# A nanobody against an ImpA family domain

The starting design is a 126-residue nanobody (VHH) facing a type VI secretion system ImpA family N-terminal domain-containing protein from Enterobacterales.

Target: MHDEQILQVRTGGDPRSLPQFTALRDEMNKLTHPACPDIDWKQAEKLSLSLFEINGVELQTGAWYTLARSHLAQVSGLNEGLAILAAVLSYQWAQFWPQPVHARAEILSGLFQRV

Starting nanobody: QVQLQESGGGLVQAGGSLRLSCAASGGTSRPLSMAWFRQAPGKAREFAAGIGVFTGSTDYEDSVKGRFTISRDNAKNTMYLQMNSLKPEDTAVYYCAARGLFYPRLPGGEDGYYYWGKGTQVTVSS

Folding the sequences together gives this model.
């Protein structure tokens, strides 16, 4: 643990009213679609970054970003996404949406089942 | 870290035009927004124009609206400022700035731009 590695991200609130989140959620719903449609991981990445820009980082988008990066850039992409989540979970736990611990656990469990 | 390099400054007559460029390179931190700031002689540095890297949303200081246009070429990772109808009051050093996803723990840190270019001089003669 080095002092120069203590960084923050701008945390965000509830993204569900944002059109970018609706579009991202619709793309990520393909993960459980019985027809197994192809996922546009580049679009998922772009939508996630747009949400980070306008809303800040919240856990669901952070998790979806991490998944998209792992598909686009394998271990390097996974590491990038995990760094974002680590900053939020380690240093900003009280600040980010969603607040309920059960909701947070479900989001993280979903991510780790798929990476 | 993100490195920013401005170019395109120079001397121009009032009413003329210039286009500034800011090339972004390096770093593991991806910029989320970029902006042009300017500092006239004897004055504080001020925001001139900004652009969201992924949304494309733009914002302008009132004194430059309609005359300046900010744009970005994502493939080249380069931001531009087209400056038209230049006035002597536009004379300043123009700085490219960027705000990334991560920021250090500092007072007011989340509000700031942490990556800055060296600046390029724009001089508008009357």
């Amino acid at each position: 643990m080095h002092d120069e590695q203590i960084l923050q991200v701008r945390t965000g609130g509830d993204p569900r009213s944002l059109p970018q989140f609706t579009a991202l959620r619709d793309e990520m719903n393909k993960l459980t679609h019985p027809a197994c449609p192809d996922i546009d991981w580049k679009q998922a990445e772009k939508l996630s970054l747009s949400l980070f820009e306008i809303n800040g980082v919240e856990l669901q988008t952070g998790a979806w970003y991490t998944l998209a990066r792992s598909h686009l850039a394998q271990v390097s992409g996974l590491n990038e996404g995990l760094a974002i989540l680590a900053a939020v979970l380690s240093y900003q736990w009280a600040q980010f949406w969603p607040q309920p611990v059960h909701a947070r656990a479900e989001i993280l469990s979903g991510l780790f089942q798929r990476v | 870290q993100v490195q920013l390099q401005e170019s395109g400054g120079g001397l121009v007559q009032a009413g003329g035009s210039l286009r500034l460029s800011c090339a972004a390179s390096g770093g593991t931190s991806r910029p989320l927004s970029m902006a042009w700031f300017r500092q006239a002689p004897g004055k504080a540095r001020e925001f001139a124009a900004g652009i969201g890297v992924f949304t494309g949303s733009t914002d302008y200081e009132d004194s430059v609206k309609g005359r300046f246009t900010i744009s970005r070429d994502n493939a080249k990772n380069t931001m531009y400022l087209q400056m038209n109808s230049l006035k002597p009051e536009d004379t300043a050093v123009y700085y490219c700035a960027a705000r990334g996803l991560f920021y250090p723990r500092l007072p007011g840190g989340e509000d700031g731009y942490y990556y800055w270019g060296k600046g390029t001089q724009v001089t508008v003669s009357s």

Numbering is sequential along each chain, not an antibody scheme. The nanobody's CDR1 and CDR2 loops meet the target's helical surface around Glu45 to Glu53, while CDR3 runs along the target's Ile6 to Arg10 loop and reaches Ile84. Every structure and every gain, loss or tie here is a computational estimate, not a measurement.

All mutations are in the nanobody. Each mutant is built on, and compared with, the best design so far, called the parent sequence.

## 1. Position 105

Q: In CDR3, Arg105 lies against target Ile6, Gln8 and Tyr91. Which is predicted to bind more tightly, p.Arg105Leu or the parent sequence?

A: The parent sequence. Leucine keeps Ile6 and Gln8 and adds a backbone hydrogen bond with Ile6, but loses Tyr91. The contacts alone do not settle why this trade is unfavorable.

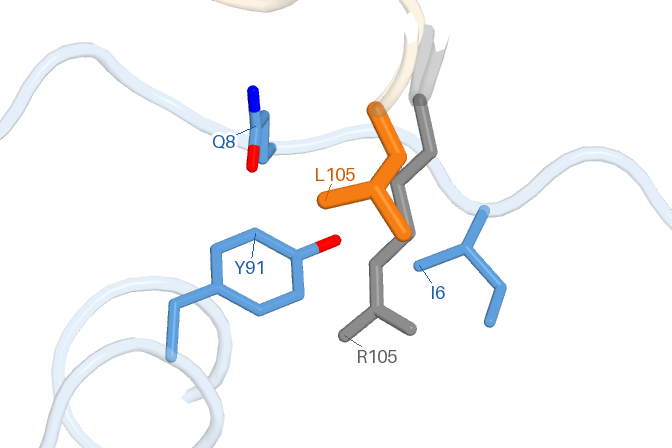
p.Arg105Leu beside target Ile6, Gln8 and Tyr91, with the old side chain gray, the new one orange and target residues blue. Throughout, dashed lines are the polar contacts of just the one model drawn; some don't hold up in repeat predictions, and the text doesn't count them.

## 2. Position 101

Q: Leu101 in CDR3 rests on target Phe52 and Ile84. Should I expect p.Leu101Trp to leave binding intact, or change it?

A: Expect a large change for the worse. The mutant cannot be placed reliably on the target. Tryptophan is probably too bulky for this hydrophobic site.

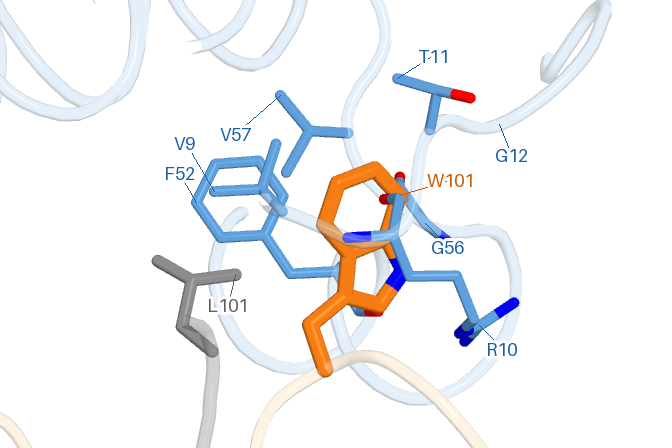
p.Leu101Trp overlaid on the parent's pose, near target Val9, Phe52 and Val57.

## 3. Positions 53, 55 and 101

Q: In CDR2, Val53 grazes target Glu53, and Thr55 hydrogen-bonds to it. Leu101 contacts target Phe52 and Ile84. Together, do p.Val53Ile, p.Thr55Gln and p.Leu101Asn leave predicted binding increased, decreased or unchanged?

A: Greatly decreased, with no dependable binding geometry. Polar asparagine may suit the hydrophobic site poorly, and glutamine may overreach Glu53, but the effects cannot be separated.

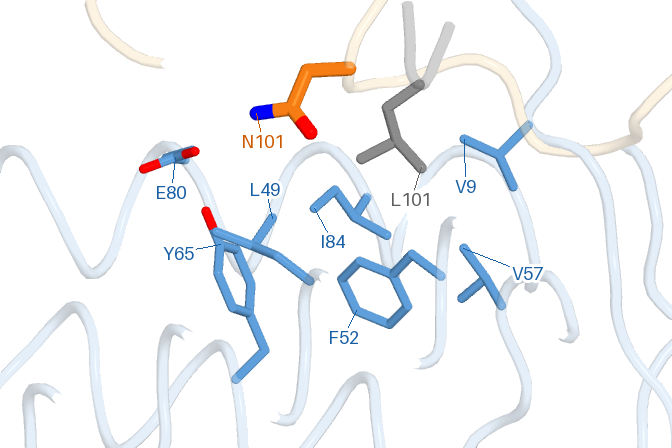
p.Leu101Asn overlaid on the parent's pose, near target Phe52, Tyr65 and Ile84.

## 4. Positions 32 and 55

Q: Leu32 in CDR1 leans on target Phe52 and Glu53, and Thr55 hydrogen-bonds to Glu53. Is the parent sequence or p.Leu32His with p.Thr55Asn modelled as the tighter binder?

A: The parent sequence, by far. The mutant's placement is uncertain. Histidine is a more polar neighbor for Phe52, and asparagine shifts the hydrogen-bonding group, so either could be responsible.

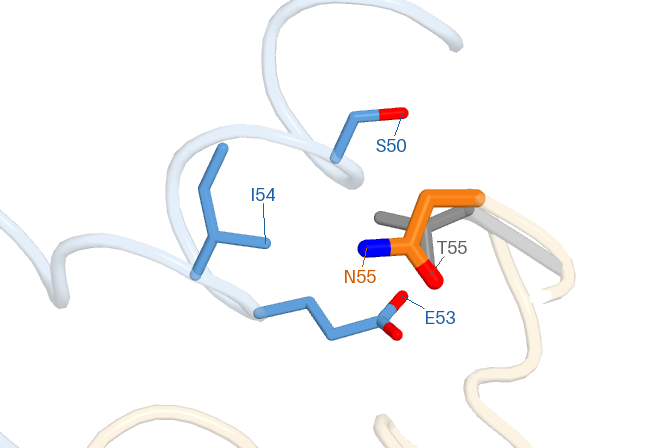
p.Thr55Asn overlaid on the parent's pose, near target Ser50, Glu53 and Ile54.

## 5. Positions 32 and 103

Q: Leu32 contacts target Phe52 and Glu53. Tyr103 in CDR3 pairs its backbone with target Gln8 and lies along Gln8 to Arg10. Should I expect binding to hold or change with p.Leu32Gly and p.Tyr103Trp?

A: Expect it to fall sharply, as no credible arrangement emerges. Glycine removes the side chain covering Phe52, and tryptophan may crowd the target loop. Neither is tested alone.

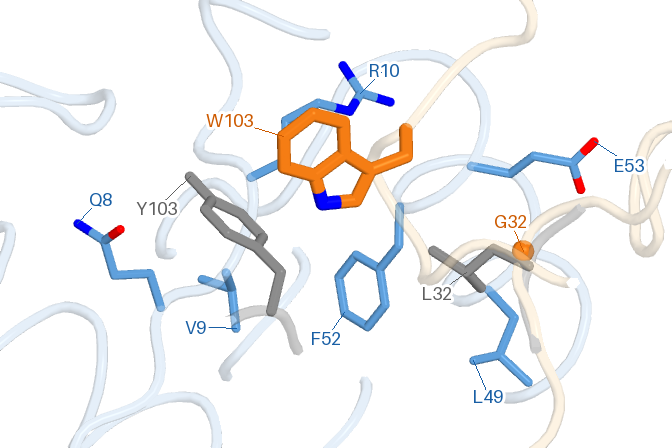
p.Tyr103Trp and p.Leu32Gly overlaid on the parent's pose, near target Gln8, Arg10 and Phe52.

## 6. Positions 104 and 105

Q: Pro104 in CDR3 brushes target Leu7 and Gln8, while Arg105 meets Ile6, Gln8 and Tyr91. How would you classify the computed effect of p.Pro104Leu with p.Arg105Trp on binding?

A: A large decrease, without a trustworthy pose. Losing proline's rigidity while adding a bulky ring next door may distort CDR3.

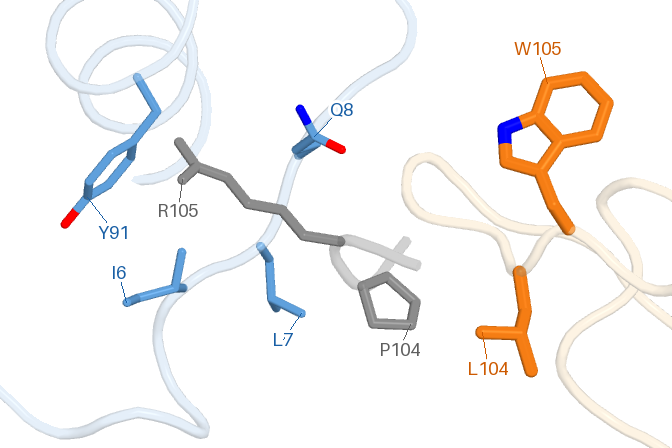
p.Arg105Trp and p.Pro104Leu overlaid on the parent's pose, near target Ile6, Gln8 and Tyr91.

## 7. Positions 30 and 54

Q: Arg30 in CDR1 forms a salt bridge with target Glu45 and a hydrogen bond to Tyr65, close to the like-charged Arg69. Phe54 in CDR2 covers target Leu49 and Ser50, and its backbone hydrogen-bonds to Glu53. Which should bind better in the model, p.Arg30Pro with p.Phe54Pro or the parent sequence?

A: The parent sequence, by a wide margin. The mutant finds no convincing position. Proline offers neither a charge nor a backbone NH, so both polar attachments are plausibly lost.

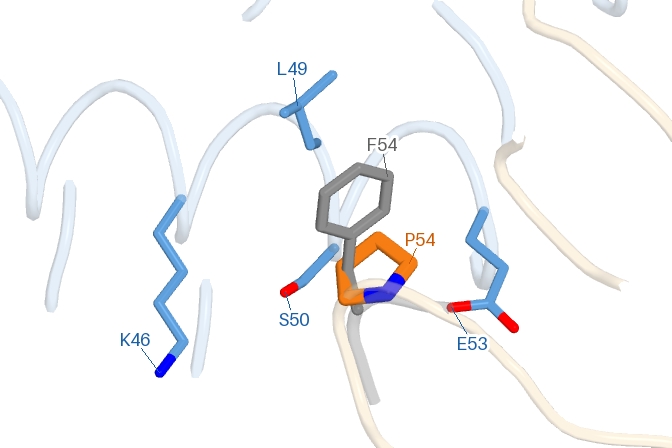
p.Phe54Pro beside target Leu49, Ser50 and Glu53.

## 8. Position 102

Q: Phe102 in CDR3 nestles among target Leu7, Val9, Ala83 and Ile84. Should I expect p.Phe102Arg to alter binding?

A: No, predicted binding is about the same, and the parent sequence stays. Arginine retains Leu7 and Ile84, perhaps through its aliphatic stem. Nanobody Pro104 settles against Leu7, while Tyr103 loses Arg10. An aromatic ring seems unnecessary at 102.

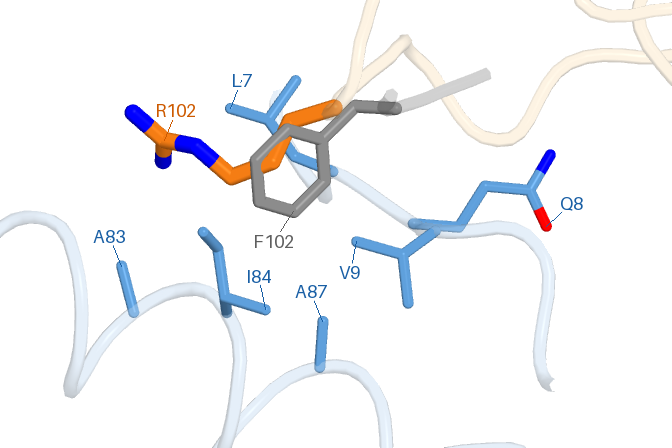
p.Phe102Arg beside target Leu7, Val9, Ala83 and Ile84.

## 9. Position 103

Q: Tyr103 lies along target Gln8, Val9 and Arg10, with a backbone hydrogen bond to Gln8. Is predicted binding increased, decreased or unchanged by p.Tyr103Ser?

A: Essentially unchanged, so it is not adopted. Serine gives up the packing but keeps the backbone bond, suggesting that the main chain matters more than the ring.

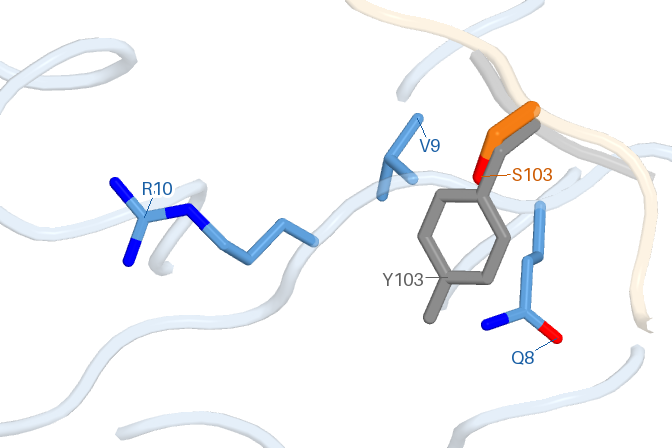
p.Tyr103Ser beside target Gln8, Val9 and Arg10.

## 10. Positions 32 and 101

Q: Leu32 and Leu101 both touch target Phe52, and reach Glu53 and Ile84 respectively. Which has the stronger predicted binding, p.Leu32Glu with p.Leu101Phe or the parent sequence?

A: The parent sequence, by a long way. The mutant's pose is unresolved. Glutamate may repel target Glu53, and phenylalanine may be too large, as tryptophan seems to be.

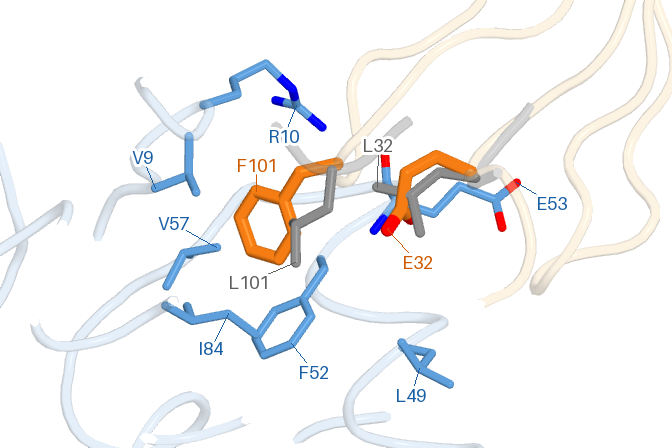
p.Leu101Phe and p.Leu32Glu overlaid on the parent's pose, near target Phe52, Glu53 and Ile84.

## 11. Positions 102, 103 and 105

Q: Phe102 contacts target Leu7, Val9, Ala83 and Ile84, Tyr103 follows Gln8 to Arg10, and Arg105 meets Ile6, Gln8 and Tyr91. Should I expect p.Phe102Leu, p.Tyr103Ile and p.Arg105Ala together to preserve binding or change it?

A: Expect a change for the worse. Leu102 loses Val9, Ile103 keeps only Gln8, and Ala105 loses Tyr91 but gains a backbone bond with Ile6. Thinner packing along the whole loop may be the cause.

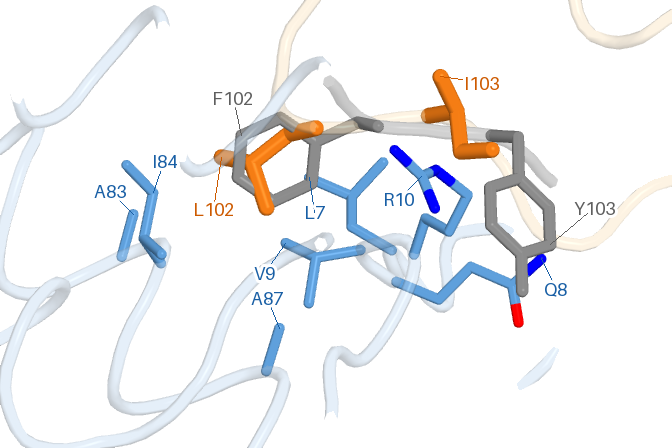
p.Phe102Leu and p.Tyr103Ile beside target Leu7, Gln8, Val9 and Ile84.

## 12. Positions 57, 102 and 105

Q: Ser57 in CDR2 has no lasting target contact. Phe102 sits in the target's patch around Leu7 and Ile84, and Arg105 meets Ile6, Gln8 and Tyr91. How does computed binding respond to p.Ser57Arg, p.Phe102Leu and p.Arg105Gly?

A: It increases, and this mutant becomes the parent sequence. Arg57 skims target Ile54, Leu102 contacts Val9 and Ile84, and Gly105 pairs its backbone with Ile6. Nanobody Leu101 gains Tyr65, while Tyr103 loses Arg10. Leucine and alanine at 105 make the same Ile6 bond, so it cannot alone explain the gain. Glycine's flexibility might help, but no mutation is isolated.

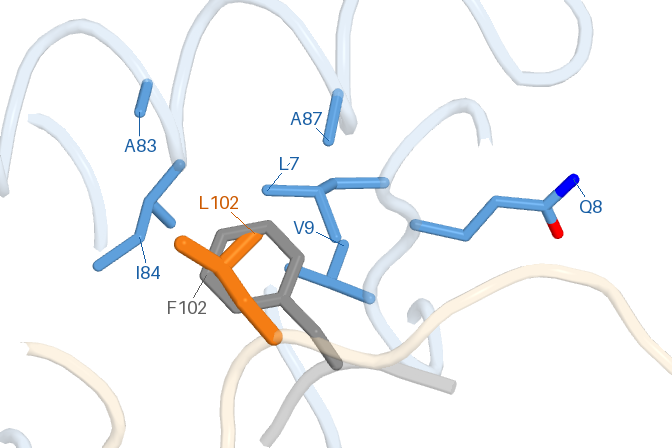
p.Phe102Leu beside target Leu7, Val9 and Ile84.

## 13. Positions 54 and 101

Q: Phe54 covers target Leu49 and Ser50 and bonds to Glu53 through its backbone. Leu101 now touches target Phe52, Tyr65 and Ile84. Is p.Phe54Thr with p.Leu101Ile or the parent sequence predicted to bind more tightly?

A: The mutant, which is carried forward. Thr54 keeps the old contacts and adds Lys46. Ile101 keeps Phe52 and Ile84, although both it and nanobody Arg30 lose Tyr65. Compact, branched side chains may fit these sites better, though the credit cannot be divided.

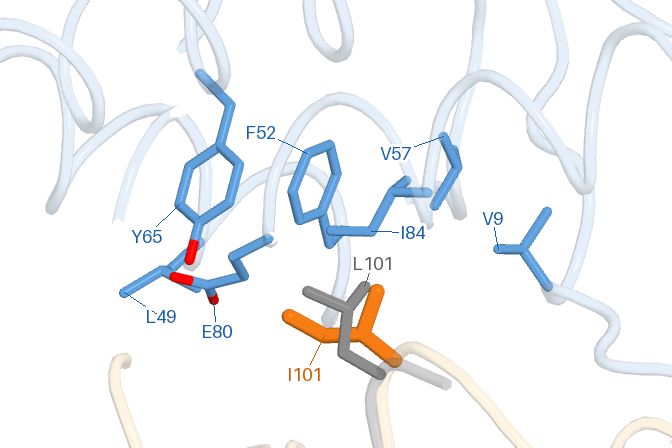
p.Leu101Ile beside target Phe52, Tyr65 and Ile84.

## 14. Position 31

Q: Pro31 in CDR1 makes no steady target contact. Should I expect p.Pro31Leu to leave binding intact, or change it?

A: Expect a change for the better, making this the new parent sequence. Leucine makes no steady contact either, so the contacts give no explanation. Removing proline may relax the loop between nanobody Arg30 and Leu32.

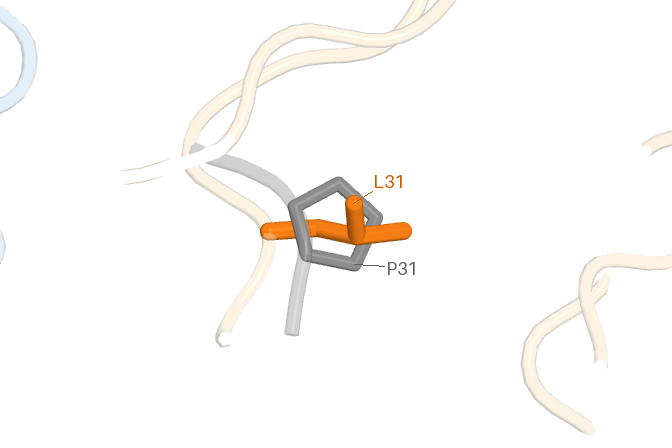
p.Pro31Leu, with no target residue close enough to draw.

## 15. Positions 55, 104 and 112

Q: Thr55 now rests on target Ser50 and Glu53 and hydrogen-bonds to Glu53. In CDR3, Pro104 touches target Gln5, and Gly112 has no steady contact. Is predicted binding increased, decreased or unchanged by p.Thr55Ser, p.Pro104Asp and p.Gly112Ala?

A: Greatly decreased. Ser55 keeps the hydrogen bonds but loses the packing, Asp104 only grazes Gln5 to Leu7, and Ala112 makes no steady contact. Target Leu49 trades nanobody Thr54 for Ile101. Losing threonine's methyl group or reshaping CDR3 could each contribute.

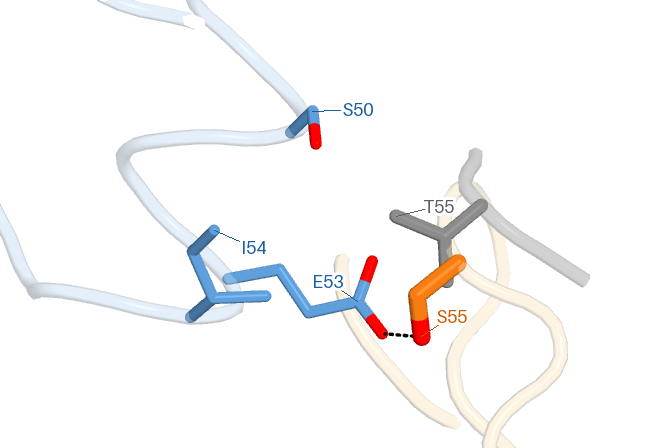
p.Thr55Ser beside target Ser50, Glu53 and Ile54.

## The resulting design

Mutant 14 is the best overall, carrying p.Pro31Leu, p.Phe54Thr, p.Ser57Arg, p.Leu101Ile, p.Phe102Leu and p.Arg105Gly. Its predicted binding is far better than the starting design's, with moderate confidence in the interface.

Final nanobody: QVQLQESGGGLVQAGGSLRLSCAASGGTSRLLSMAWFRQAPGKAREFAAGIGVTTGRTDYEDSVKGRFTISRDNAKNTMYLQMNSLKPEDTAVYYCAARGILYPGLPGGEDGYYYWGKGTQVTVSS

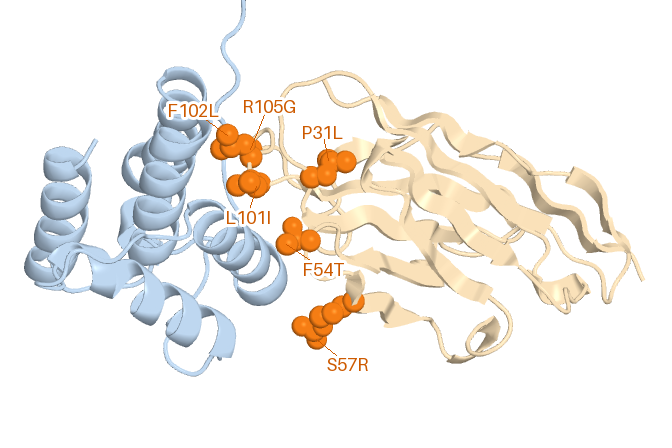
The final complex, with the target pale blue, the nanobody pale orange and side chains that differ from the start as orange spheres.

## What this target wants

The predictions favor medium-sized aliphatic side chains on the target's hydrophobic surface: nanobody Leu32 on Phe52, Ile101 on Phe52 and Ile84, and Leu102 among Leu7, Val9, Ala83 and Ile84. Position 102 also tolerates arginine.

Around that core, they favor threonines at nanobody 54 and 55, hydrogen-bonding to target Glu53, and Arg30, which in the final model bridges to target Glu45 and Glu80 and again bonds to Tyr65. CDR3 pairs with the target backbone, 103 with Gln8 and Gly105 with Ile6, and 103 needs no ring. Away from the contacts, leucine is preferred to proline at 31.

The clearest thing to avoid is tryptophan at 101, and leucine at 105 is also unfavorable. Every mutant that replaces nanobody Arg30, Leu32, Thr55 or Pro104 is predicted to bind far worse, so these are best kept, although each is changed only alongside other mutations.